# Side-chain substitutions in a minibinder against a mussel TUDOR domain-containing protein

The target is the hypervirulence associated protein TUDOR domain-containing protein from Dreissena polymorpha, possibly a single domain of it.

Target sequence: MTLWAAQARTAKFVGRQIRHKWIVDKETKKSKWYIGTVIDVVSGKDGDPQAVHEVLYKGEDNPYEVDGLQRDLDEGSLKFVDI

Starting minibinder sequence: QLAAYITLYEYFRRVYRRIKQEIEEEGGDAEEAAELEEFQQLLQQLGQLLAQLQRQGSSSALLAAIEEILARLRRIRRSIRRRRGLTPTRKRKQ

The structures here are all computed, and every statement about binding is a prediction drawn from them, with nothing measured.

Round 1. Tyr11Phe, in the binder's first helix, is predicted to be helpful. Both rings rest against the target's Ile39, Leu56 and Pro63, so the contacts do not distinguish them. These neighbours are nonpolar, and removing the hydroxyl plausibly spares the cost of burying a polar group among them. The Phe11 design becomes the parent sequence.

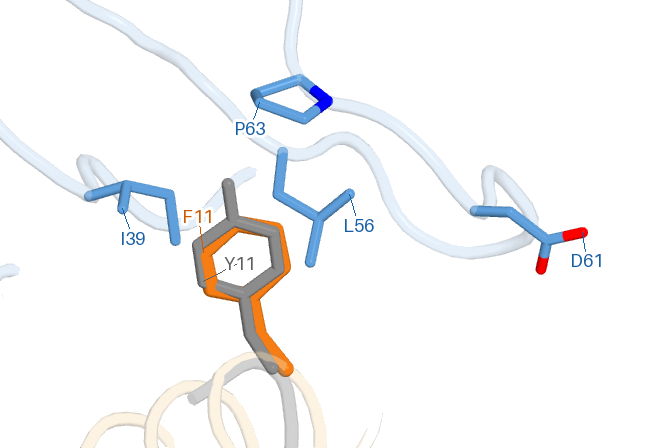
Tyr11Phe beside target Ile39, Leu56, Asp61 and Pro63, with the old side chain in gray, the new one in orange and target residues in blue. Only one of the repeated predictions is pictured each time, with dashes for its possible hydrogen bonds; the discussion ignores those that don't recur across predictions.

Round 2. Leu8Gln and Thr89Ser together are predicted to be harmless, though they bring no gain. Leu8, in the first helix, lies against target Gly15, Thr37 and Ile39, while glutamine keeps Thr37, gives up Ile39 and hydrogen bonds to the Gly15 backbone. In the binder's C-terminal tail, Thr89 rests on target Tyr64, which serine only grazes, and binder Lys93 gains a salt bridge to target Asp72. New polar contacts may offset the lost packing. The parent sequence stays.

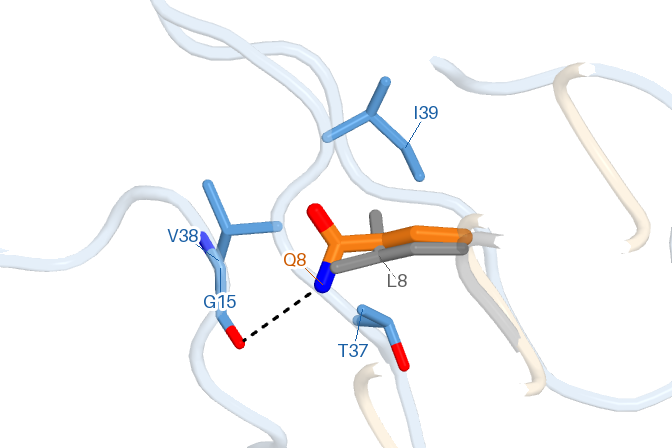
Leu8Gln with target Gly15, Thr37, Val38 and Ile39.

Round 3. Arg77Lys, in the third helix, gives a poorer predicted binder. Either residue forms a salt bridge with target Glu54, although binder Leu8 loses touch with target Gly15 in the variant. Positive charge alone seems insufficient here, perhaps because arginine's longer reach and broad guanidinium group suit the carboxylate better. Arg77 is retained.

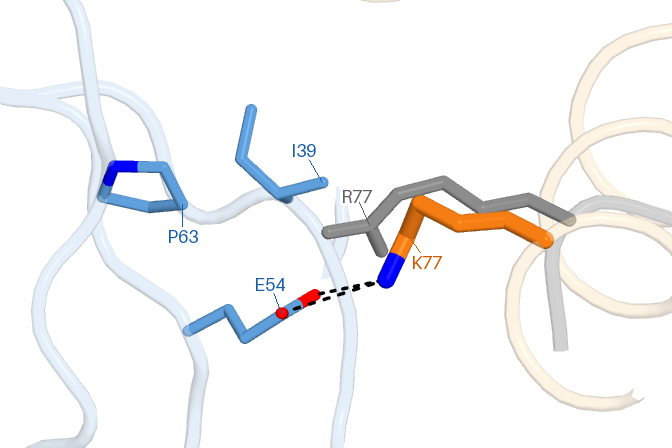
Arg77Lys with target Ile39, Glu54 and Pro63.

Round 4. Arg92Tyr, in the tail, leaves predicted binding about the same. The arginine only brushes target Trp22, whereas the tyrosine settles against target Tyr64. An added aromatic contact on a presumably flexible tail need not pay off, and this one is not carried forward.

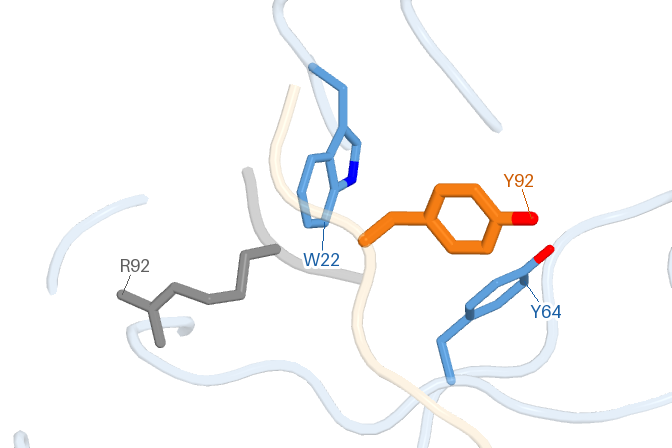
Arg92Tyr with target Trp22 and Tyr64, the old binder laid onto the new pose.

Round 5. Combining Phe11Tyr with Lys91Val is predicted to be harmful. Tyr11 returns the hydroxyl to the target's Ile39, Leu56 and Pro63 patch. In the tail, Lys91 lies against target Trp22 and Tyr64 and makes a backbone-to-backbone hydrogen bond with Glu65, but valine keeps only a faint contact with Glu65. Round 1 suggests that the tyrosine could explain the decline by itself, so the valine's share is unknown. Both are discarded.

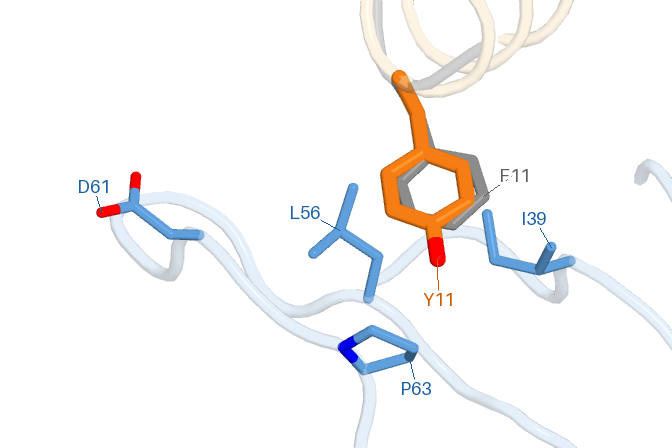
Phe11Tyr with target Ile39, Leu56, Asp61 and Pro63.

Round 6. With Ser60Ala and Lys91Arg, the prediction is essentially unchanged. Position 60, in the third helix, has no consistent contact with the target as either residue. Arg91, long and positive like lysine, preserves the contacts with target Trp22, Tyr64 and Glu65. Binder Lys93 also picks up target His20, the Lys21 backbone and Asp72, yet these additions bring no clear benefit, and the parent sequence stands.

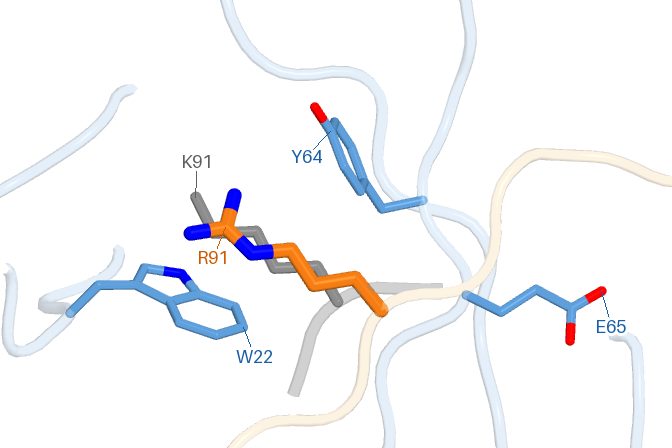
Lys91Arg with target Trp22, Tyr64 and Glu65.

Round 7. Leu8Gln paired with Lys91Arg is predicted to be harmless. Gln8 again trades packing on target Ile39 for a hydrogen bond to the Gly15 backbone. This time Arg91 leaves target Trp22 and Tyr64 and scarcely reaches Glu65. The same residue adopting different poses with similar outcomes suggests that this part of the tail is loosely placed. Neither substitution is kept.

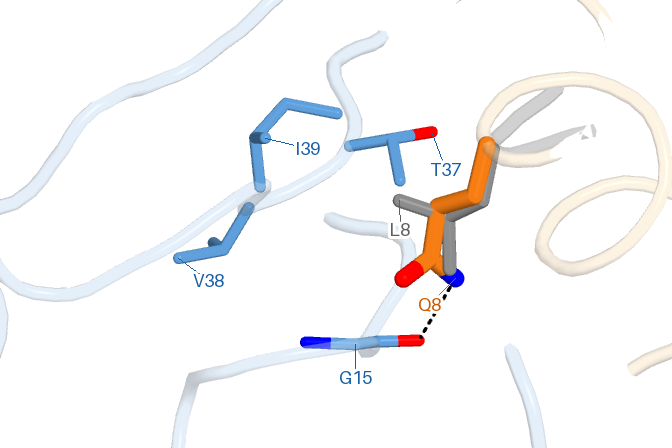
Leu8Gln with target Gly15, Thr37, Val38 and Ile39.

Round 8. Arg74Leu, in the third helix, makes a far poorer predicted binder. Arg74 lies along target Val14 and Asp40 and donates a hydrogen bond to the Ile39 backbone. Leucine still touches Ile39 and Asp40, but it misses Val14 and its side chain cannot make that bond. Binder Leu8 also slips off target Gly15. The site appears to need both length and a polar tip, so Arg74 stays.

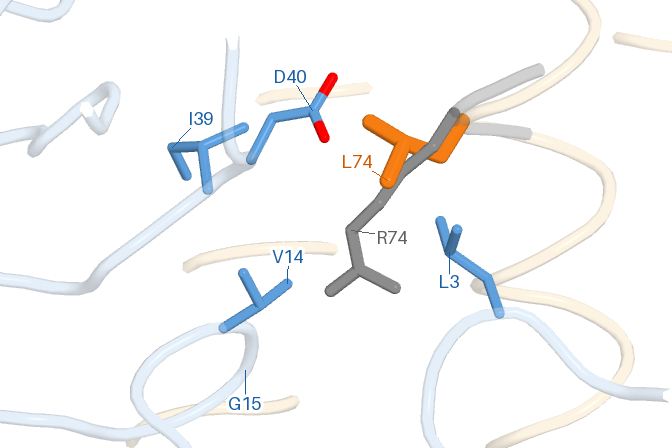
Arg74Leu with target Leu3, Val14, Gly15, Ile39 and Asp40.

Round 9. Gln1Leu with Arg78Ile is predicted to be very harmful. The variant has no reliable modelled pose, so only the old contacts can be read. Gln1, at the binder's N-terminus, has no lasting target contact, while Arg78, in the third helix, forms a salt bridge with target Asp40. Replacing that charge with a branched hydrocarbon is the likelier cause, although the two substitutions are not tested separately. The pair is dropped.

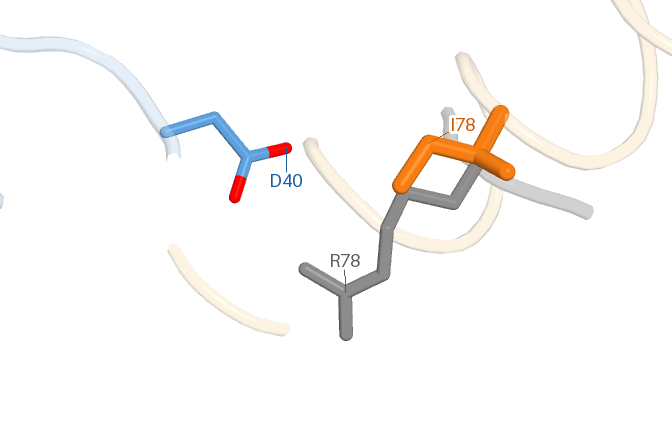
Arg78Ile with target Asp40.

Round 10. A much poorer predicted binder results from Phe12Ile and Arg74Ser. Again the model cannot place the binder with confidence. In the parent sequence, Phe12 of the first helix only skims target Ile39, whereas Arg74 engages Val14, Asp40 and the Ile39 backbone. Serine is polar but probably too short to do the same. This agrees with round 8, though Phe12Ile may contribute too, for instance by disturbing the binder's own packing. Neither is adopted.

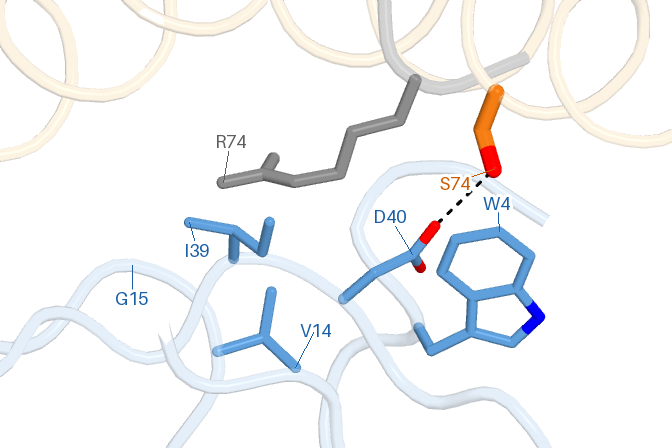
Arg74Ser with target Trp4, Val14, Gly15, Ile39 and Asp40.

Round 11. Arg77Gly is predicted to be harmful. Glycine removes the salt bridge to target Glu54 and makes no stable contact in its place. Binder Arg78 gains packing on target Asp40 and binder Pro88 on Glu54 and Tyr64, while Leu8 loses Gly15. With lysine also falling short, the position seems to favor arginine's particular fit to Glu54, and glycine may additionally loosen the helix. The parent sequence is unchanged.

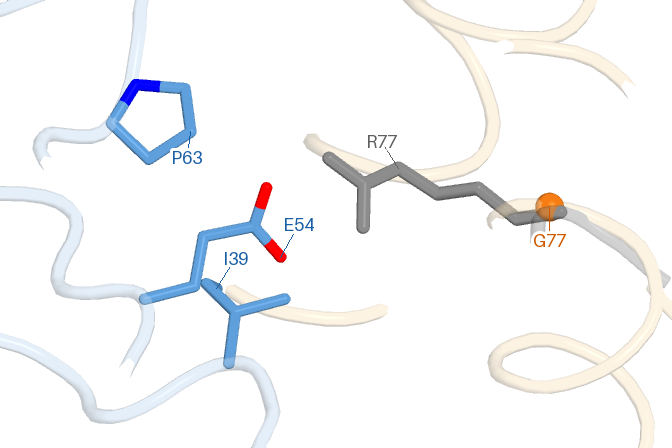
Arg77Gly with target Ile39, Glu54 and Pro63.

Round 12. The variant carrying Arg78Gly and Gln94Ala is a poorer predicted binder. Gly78 loses the salt bridge with target Asp40, and Ala94, at the tail's end, loses glutamine's slight contact with target Trp22 and Ile23. Binder Leu8 also parts from target Gly15. As in round 9, the missing salt bridge is the leading suspect without being isolated. Both substitutions are set aside.

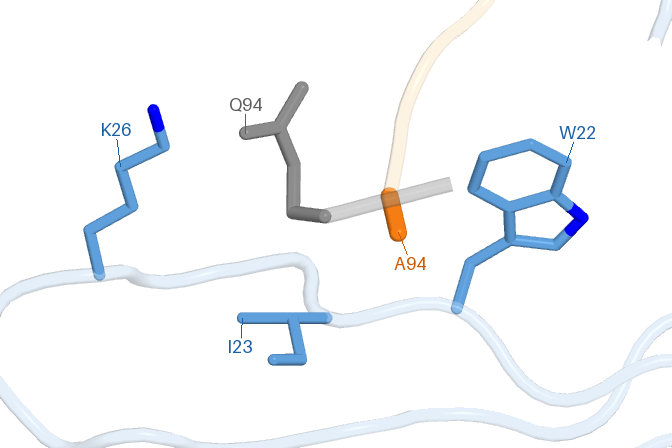
Gln94Ala with target Trp22, Ile23 and Lys26.

Round 13. Thr89Ser and Arg90Pro, neighbours in the tail, yield a better predicted binder. Where Thr89 rests on target Tyr64, Ser89 contacts both Pro63 and Tyr64 and hydrogen bonds to Glu54. Pro90 gives up arginine's salt bridge with target Glu65, but lies against Tyr64 and forms a backbone-to-backbone hydrogen bond with Glu65. Binder Arg92 adds another such bond to Glu65, while binder Arg81 loses its salt bridge to Glu54. Proline's restricted backbone may help hold the tail along this target strand. Thr89Ser brought no gain in round 2 with a different partner, but proline is never tested alone, so the credit belongs to the pair. This design becomes the parent sequence.

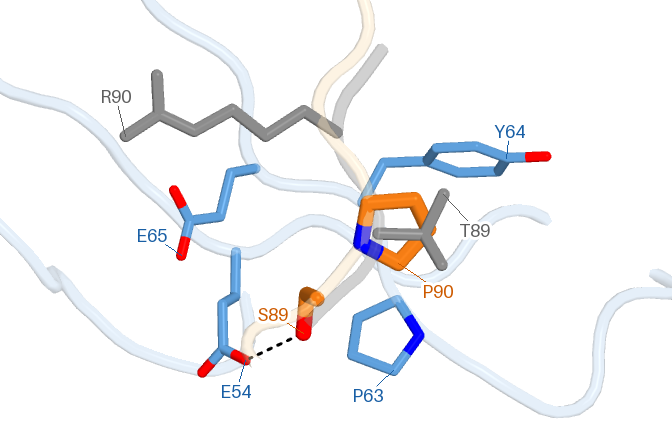
Thr89Ser and Arg90Pro with target Glu54, Pro63, Tyr64 and Glu65.

Round 14. Ala4Glu, in the first helix, is predicted to be harmful. Alanine lightly touches target Gly15, Gln17 and Thr37. Glutamate presses against Arg16 and Gln17 but brings its negative charge close to target Asp82, and binder Arg14 loses its packing on target Asp61. Repulsion between the two acids plausibly outweighs the added contact, and Ala4 is kept.

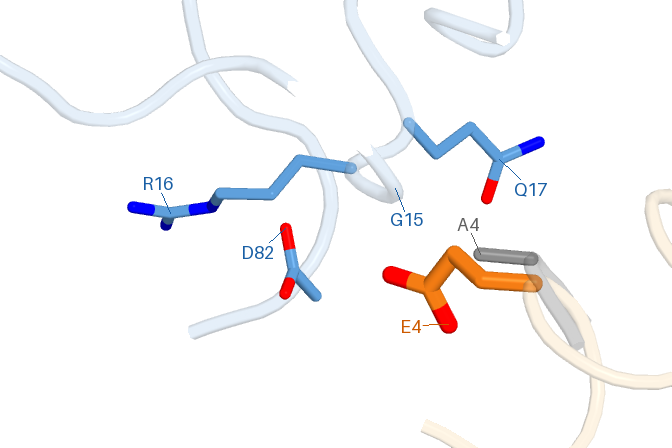
Ala4Glu with target Gly15, Arg16, Gln17 and Asp82.

Round 15. Arg77Glu together with Lys91Arg gives a far poorer predicted binder. No dependable pose emerges. In the current parent sequence, Lys91 only grazes target Tyr64 and Glu65, and Lys91Arg was tolerated in two earlier combinations. Suspicion therefore falls on Glu77, which would put an acid where arginine pairs with target Glu54. The variant is not carried forward.

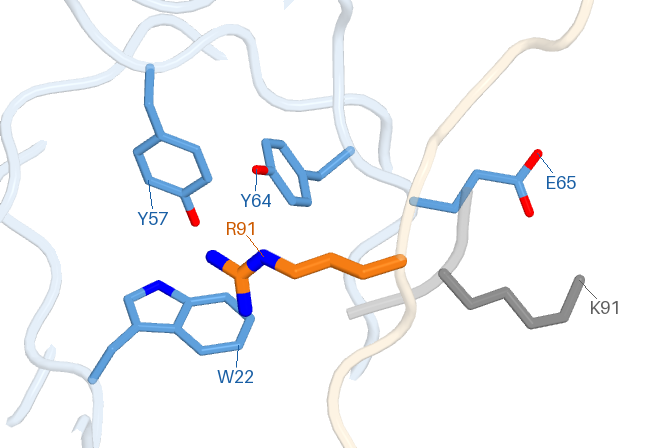
Lys91Arg with target Trp22, Tyr57, Tyr64 and Glu65.

Round 16. Arg92Lys is predicted to be harmless. Lysine keeps arginine's packing on target Trp22 and Tyr64 and the backbone hydrogen bond with Glu65, and adds contact with Tyr57. Either long side chain seems able to lie across these rings, and the backbone bond needs neither one specifically. With no clear gain, the parent sequence stays.

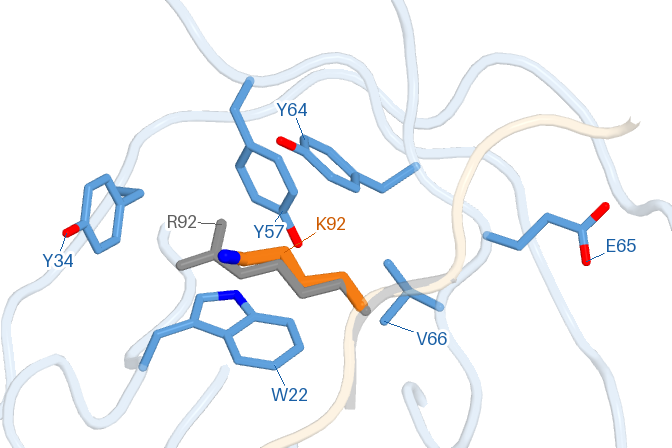
Arg92Lys with target Trp22, Tyr34, Tyr57, Tyr64, Glu65 and Val66.

The best design is the one from round 13, carrying Tyr11Phe, Thr89Ser and Arg90Pro. It is a far better predicted binder than the starting minibinder, and its interface is modelled with confidence.

Final sequence: QLAAYITLYEFFRRVYRRIKQEIEEEGGDAEEAAELEEFQQLLQQLGQLLAQLQRQGSSSALLAAIEEILARLRRIRRSIRRRRGLTPSPKRKQ

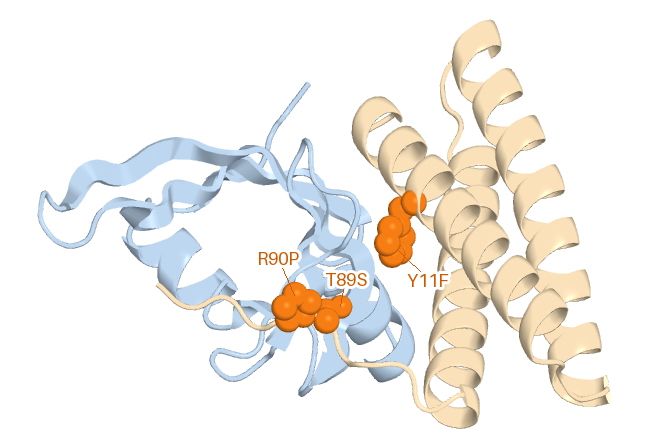
The whole final complex, with the target in pale blue, the binder in pale orange and the side chains that differ from the start as orange spheres.

Against this target, the predictions favor three arginines on the binder's third helix: Arg74 reaching the target's Ile39 backbone, Arg77 pairing with Glu54 and Arg78 pairing with Asp40. Every variant that replaces one of them fares worse, even with lysine at position 77, although the evidence for Arg78 comes only from paired substitutions.

On the first helix, the predictions prefer phenylalanine to tyrosine at position 11, facing the target's nonpolar Ile39, Leu56 and Pro63. Binder Thr7 and Arg14 contact target Thr37 and Asp61 respectively but are untested, and position 8 appears to accept leucine or glutamine. In the tail, the favored arrangement is Ser89 with Pro90, laying the chain against target Tyr64 and bonding its backbone to Glu65. Position 92 takes arginine or lysine beside target Trp22, and binder Gln94 reaches target Lys21, Trp22 and Asp72.

The predictions argue against short or uncharged replacements for the three arginines, and against acids at binder positions 4 and 77, near target Asp82 and Glu54. They also give no reason to favor a variant merely because it adds contacts at the far end of the tail.